# Lecture notes: designing a helical minibinder against a NifU C-terminal domain protein

The target is the NIF system FeS cluster assembly NifU C-terminal domain-containing protein from Peptoniphilus indolicus.

Target sequence: MSDKDLNIRVEDFIKSKVEPIISSHGGKINIKSIEDGVVTIALAGNCSYCPSAQITTEEIVKSKVVEEFKGEIIDVRLYTDISDKMWEYAKTFLRHE

Starting binder sequence, the first current lead: GLFKMAEFLMDFIFKMVMQLINEHRDTGEISREEARRDINRIFEIMGEFILDLVKDSKELRERFKEFLRNVAPSEPAARELIRRIEELQ

The structures here are computer models, and every statement about binding is a prediction made by scoring those modelled interfaces, not a laboratory measurement.

## 1. M16Y/M18F

Introduced into the starting design, M16Y/M18F produces a large predicted loss in binding to the target. The current lead stays as it is.

Both changes sit on the binder's helix 1. In the lead, binder M16 lies against target W87, and binder M18 rests on target P51 and I55. Both are flexible, greasy side chains meeting a largely apolar surface. The variant swaps each for an aromatic ring, which keeps much of the greasiness but adds bulk and stiffness.

The model finds no settled placement for the variant on the target, so its new contacts can't be read. One plausible inference is that two larger rings fit poorly where slimmer methionines fitted. Because the changes come together, neither can be singled out.

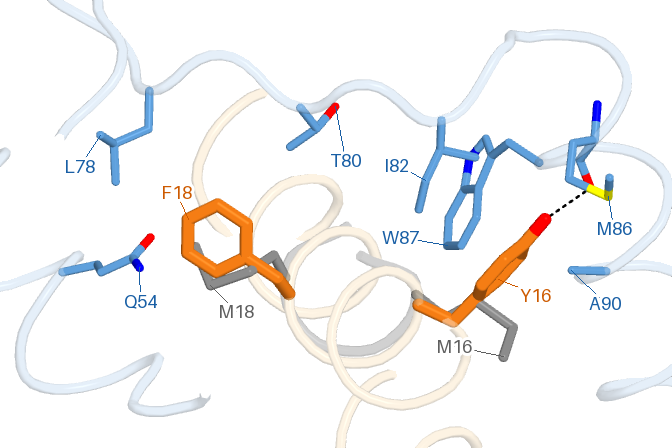
Close-up of M18F and M16Y, with the old side chains in gray, the new ones in orange and target residues including Q54, L78, M86, W87 and A90 in blue. In every panel, a dashed line is a polar contact in that particular model; only those that persist from model to model count as bonds in the text.

## 2. F14L/M16Q

The predicted outcome of F14L/M16Q is a large loss of binding to the target, so the lead is again unchanged.

Binder F14, on helix 1, covers target Y49, P51 and Q54. Binder M16, two residues along, lies against target W87. F14L keeps an apolar side chain but removes the aromatic ring. M16Q keeps a similar length but replaces a greasy end with a polar one.

Once more the model does not settle on a way for the variant to dock, so there are no new contacts to compare. The likely reason is a loss of apolar cover, since one change shrinks it and the other makes it polar. The pair doesn't tell us which change matters more.

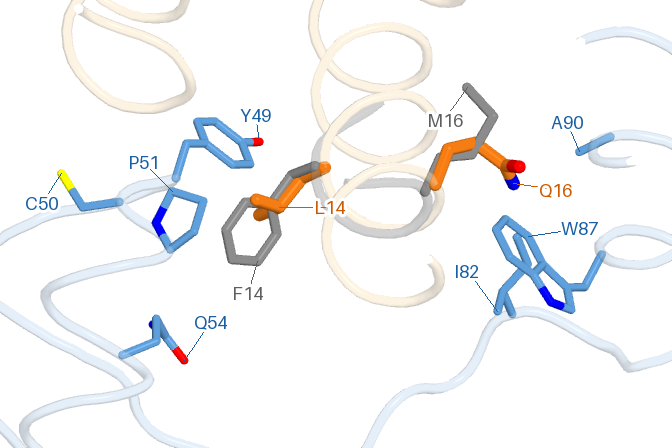
Close-up of F14L and M16Q, laid onto the earlier design's pose, with target residues including Y49, P51, Q54 and W87.

## 3. F14E/R41E

Note on F14E/R41E: predicted binding goes down, and by a large margin. The starting design remains the lead.

F14 is the same helix 1 residue as before, set against target Y49, P51 and Q54. Binder R41 is on helix 2, where it rests on target L94. Both positions become glutamate, so the variant loses an aromatic ring at one and reverses the charge at the other.

The modelled complex has no dependable arrangement here either. A charged side chain is a poor substitute for a ring among residues such as Y49 and P51, which probably contributes to the loss. The share owed to R41E remains unknown.

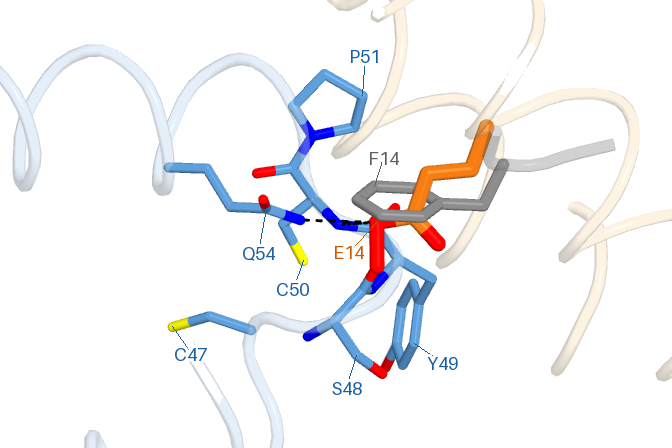
Close-up of F14E, with target residues C47, S48, Y49, C50, P51 and Q54.

## 4. D11E/F49Y

The predicted binding call for D11E/F49Y against the target is a gain. This variant becomes the current lead.

Binder D11 is on helix 1 and makes only slight contact with target Y49. Glutamate keeps the negative charge on a longer side chain, and in the model E11 now rests against that tyrosine. The other change is on helix 2 of the binder, where F49 becomes tyrosine. That residue has no steady contact with the target before or after.

The variant also gives something up, as the salt bridge between binder E23 and target K91 disappears. The added reach of E11 may help, but F49Y travels with it, so the gain belongs to the pair.

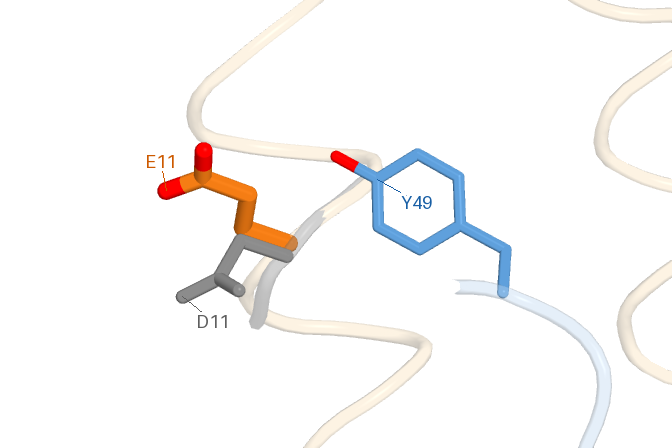
Close-up of D11E, with target residue Y49.

## 5. F14H

Benchmarked against the current lead, the F14H variant ranks far lower for predicted binding. The lead is kept.

This time position 14 changes alone. Phenylalanine packs against target Y49, P51 and Q54. Histidine is also a ring, but a smaller and more polar one. In the model H14 still packs on Y49, and it gains hydrogen bonds to Q54 and to the backbone of S48. Its packing on P51 is gone. Elsewhere, the salt bridge between binder E23 and target K91 returns.

On paper this variant has more polar contacts than the lead, yet it is predicted to bind much less well. The inference is that apolar cover counts for more at this position than extra hydrogen bonds do.

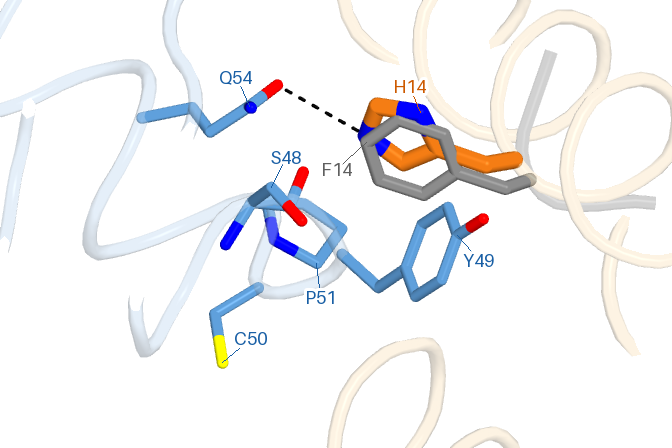
Close-up of F14H, with target residues S48, Y49, C50, P51 and Q54.

## 6. R25D

Variant R25D behaves as a badly compromised binder in the predictions, and the lead does not move.

Binder R25 lies toward the end of helix 1. It packs on target I55 and forms salt bridges with target E58 and E59. Aspartate is shorter and carries the opposite charge.

The model offers no reliable pose for this variant. The chemistry still suggests a simple reason: a positive side chain that pairs with two acids is replaced by a negative one that they should repel. As a single change, it points directly at position 25.

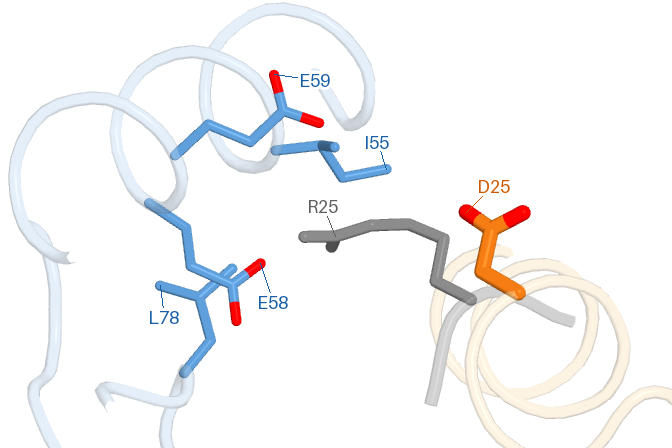
Close-up of R25D, with target residues I55, E58, E59 and L78.

## 7. S74E

Introduced into the current lead, S74E produces a predicted gain in binding to the target. It is carried forward.

Binder S74 sits in a loop and has no steady contact with the target. Neither does the glutamate that replaces it. The only recorded difference at the interface is a small one on helix 1, where binder F14 no longer packs on target Q54.

That lost contact can't account for a gain, and nothing else in the contacts does. The result is best noted as unexplained.

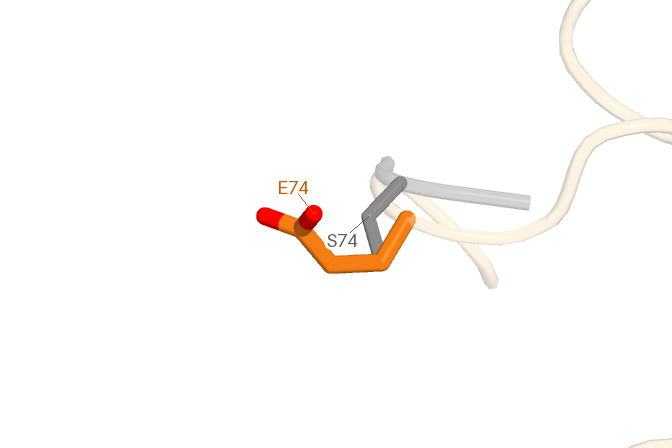
Close-up of S74E, where no target residue is close enough to be drawn.

## 8. F12L/D26Y

The predicted outcome of F12L/D26Y is a gain in binding to the target, and the variant becomes the current lead.

Both changes are on helix 1. Binder F12 packs on target M86, while its leucine replacement only grazes target I82. At the other position, binder D26 packs on target R77. Tyrosine there does much more: it packs on E58 and R77, and it hydrogen-bonds to E58 and to the backbone of L78.

Neighbouring contacts shift as well. Binder F14 and M18 now pack on target Q54, and binder I45 gains L94. In exchange, M16 loses A90, I21 loses I55 and N70 loses C50.

Y26 gains contacts while L12 loses them, so the tyrosine looks the likelier source of the improvement. It is neutral, larger and able to hydrogen-bond, whereas the aspartate shared its negative charge with nearby E58. Still, the changes were not tried separately.

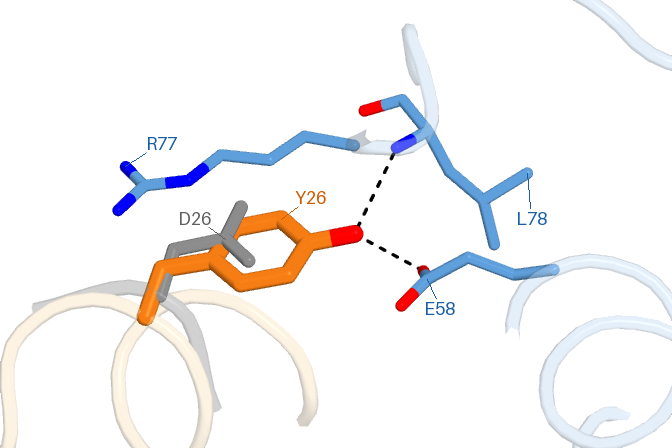
Close-up of D26Y, with target residues E58, R77 and L78.

## 9. I45L

Note on I45L: predicted binding stays put. The lead is retained.

Binder I45 is on helix 2 and packs on target F93 and L94. Leucine has the same size and the same greasy character, with its branch placed differently. It keeps F93 but loses its packing on L94.

Exchanging one apolar side chain for another of equal size probably preserves most of what this position offers, even with one contact fewer.

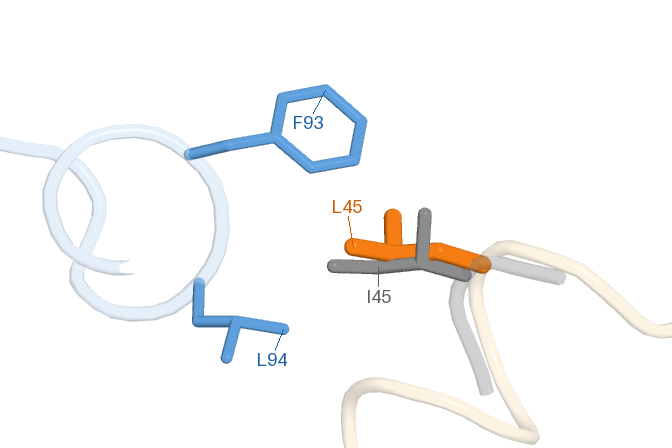
Close-up of I45L, with target residues F93 and L94.

## 10. K4E/E33K

The predicted binding call for K4E/E33K against the target is no change, so the lead stands.

Binder K4 is on helix 1 and E33 on helix 2. The variant reverses the charge at both, leaving the binder's overall charge the same. Neither residue has a steady target contact before or after.

With both side chains away from the interface, a neutral result is unsurprising, although opposing small effects could also cancel.

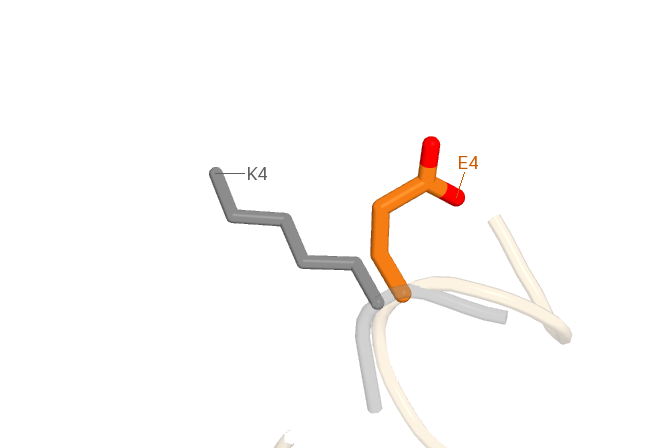
Close-up of K4E, where no target residue is close enough to be drawn.

## 11. E7F

Benchmarked against the current lead, the E7F variant ranks about equally for predicted binding. It is not carried forward.

Binder E7, near the start of helix 1, makes only slight contact with target Y49. The phenylalanine that replaces it is large and greasy, yet it touches Y49 just as lightly. Elsewhere, binder E11 gains a hydrogen bond to target Y49, and binder N70 packs on target C50.

Those small additions bring no predicted benefit. An aromatic side chain seems to help only where it has a surface to cover, and F7 finds little.

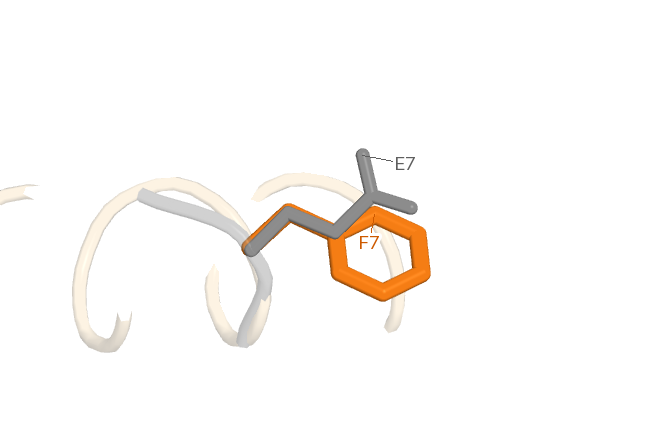
Close-up of E7F, where no target residue is close enough to be drawn.

## 12. K15F

Variant K15F behaves as a compromised binder in the predictions, and the lead is unchanged.

Binder K15 is on helix 1, facing target D81. It packs on that residue, forms a salt bridge with it and hydrogen-bonds to its backbone. Phenylalanine can do neither of the last two, and in the model it merely brushes D81. Binder N70 gains packing on target C50, which is evidently not enough to compensate.

The likely reason is charge: D81 is an acid, and the variant removes its positively charged partner.

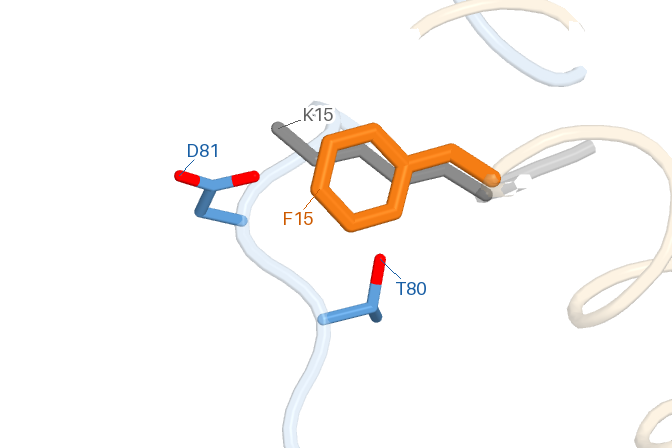
Close-up of K15F, with target residues T80 and D81.

## 13. N22L

Introduced into the current lead, N22L produces a predicted gain in binding to the target. It becomes the new lead.

Binder N22 is on helix 1, where it makes slight contact with target L78 and T80. Leucine packs properly on L78. Next to it, binder I21 regains its packing on target I55.

The inference is a match of polarity: an apolar side chain suits L78 better than a polar amide does. Since this is a single change, the predicted gain can be assigned to position 22.

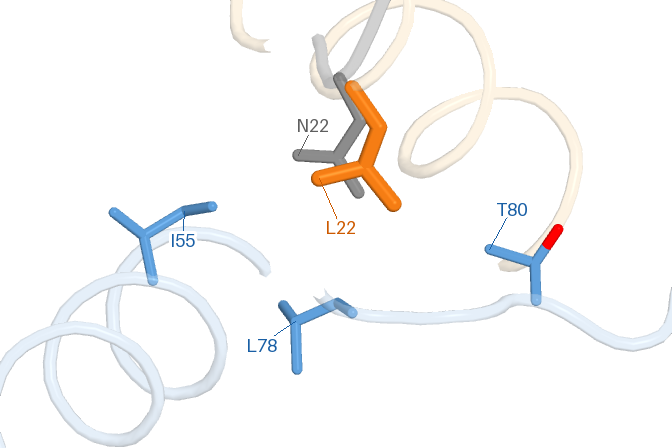
Close-up of N22L, with target residues I55, L78 and T80.

## 14. F14H

The predicted outcome of F14H, now placed in the improved lead, is a loss of binding to the target. The lead is kept.

In this background, binder F14 packs on target Y49, C50, P51 and Q54. Histidine keeps only Y49. The hydrogen bonds seen for H14 in the earlier background don't appear here, and binder N70 loses its own hydrogen bond to the backbone of target S48.

The same change thus lowers predicted binding in two backgrounds, with and without new hydrogen bonds from the histidine. What the two cases share is a smaller, more polar ring with less apolar contact.

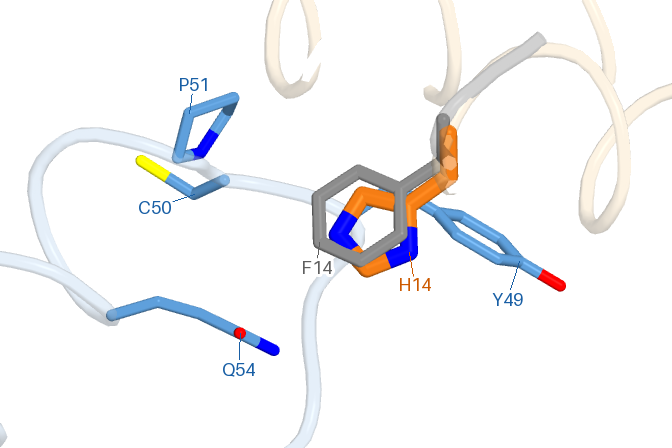
Close-up of F14H in the later lead, with target residues Y49, C50, P51 and Q54.

## 15. F67L

Note on F67L: predicted binding goes down, and the lead remains in place.

Binder F67 is on helix 3 and packs on target Y49. Leucine still packs there, but without an aromatic ring. Around it, binder V71 trades its backbone-to-backbone hydrogen bond with Y49 for packing on the same residue, and binder N70 gains packing on target C50.

The smaller, non-aromatic side chain probably covers Y49 less well. The lost backbone hydrogen bond may also play a part.

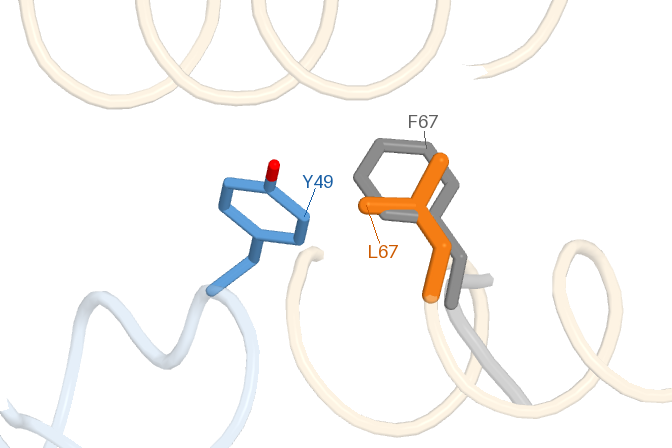
Close-up of F67L, with target residue Y49.

## 16. I21R/I45V

The predicted binding call for I21R/I45V against the target is a loss, so the lead is not replaced.

Binder I21, on helix 1, packs on target P51 and I55. Arginine keeps I55 and adds a hydrogen bond to target S52, but gives up P51. On helix 2, binder I45 packs on target F93 and L94, and the shorter valine has no steady target contact at all.

Nearby residues partly fill in: binder V17 packs on P51, L22 on I55 and R25 on E59. The loss persists regardless. Reduced apolar contact at both positions is a reasonable explanation, but their shares can't be separated.

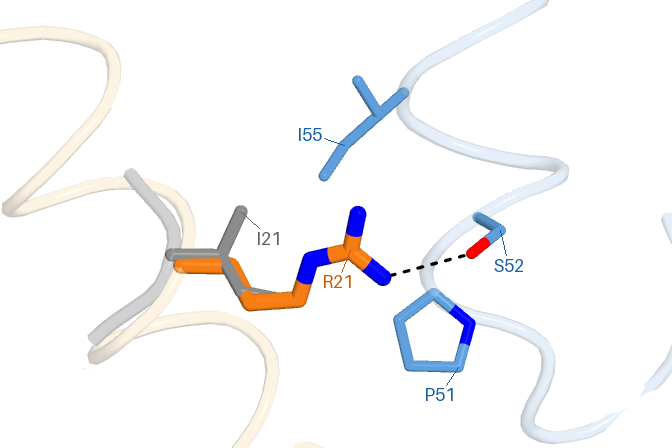
Close-up of I21R, with target residues P51, S52 and I55.

## The overall best design

The best design is the lead established by N22L. It carries D11E, F12L, N22L, D26Y, F49Y and S74E, and it is predicted to bind far better than the starting design.

Final binder sequence: GLFKMAEFLMELIFKMVMQLILEHRYTGEISREEARRDINRIFEIMGEYILDLVKDSKELRERFKEFLRNVAPEEPAARELIRRIEELQ

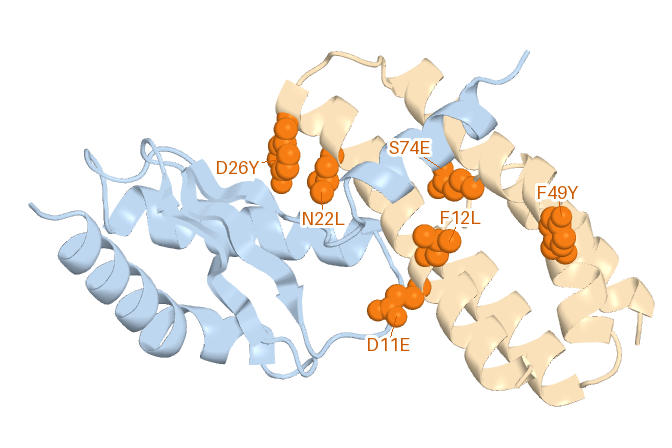
The whole final complex, with the target in pale blue, the binder in pale orange and the side chains that differ from the start shown as orange spheres.

## What this target wants from a binder

The predictions favor a binder whose helix 1 carries most of the interface, with helices 2 and 3 supporting it.

Position 14 needs a large, apolar aromatic side chain over target Y49, C50, P51 and Q54. Histidine does worse there in two backgrounds, and the variants with leucine or glutamate also lose, though each has a second change. Position 67 likewise favors phenylalanine over leucine against Y49.

Charge should answer charge. Arginine at 25 suits target E58 and E59, and lysine at 15 suits D81. Avoid an acid at 25, and avoid giving up the lysine at 15 for a greasy ring.

Near L78, leucine at 22 is favored over asparagine. Tyrosine at 26 looks well suited to E58, R77 and L78, though its gain is shared with F12L.

Apolar side chains also line target W87, A90, F93 and L94. Methionine at 16 is best kept, with the caution that it was only changed alongside other residues. Position 45 accepts leucine as readily as isoleucine, while valine there, and arginine at 21, remain doubtful because they were tested together.

Finally, contacts do not tell the whole story. S74E is predicted to help without touching the target, whereas E7F and K4E/E33K make no real difference. An extra hydrogen bond is no guarantee of improvement either, particularly when it costs apolar cover.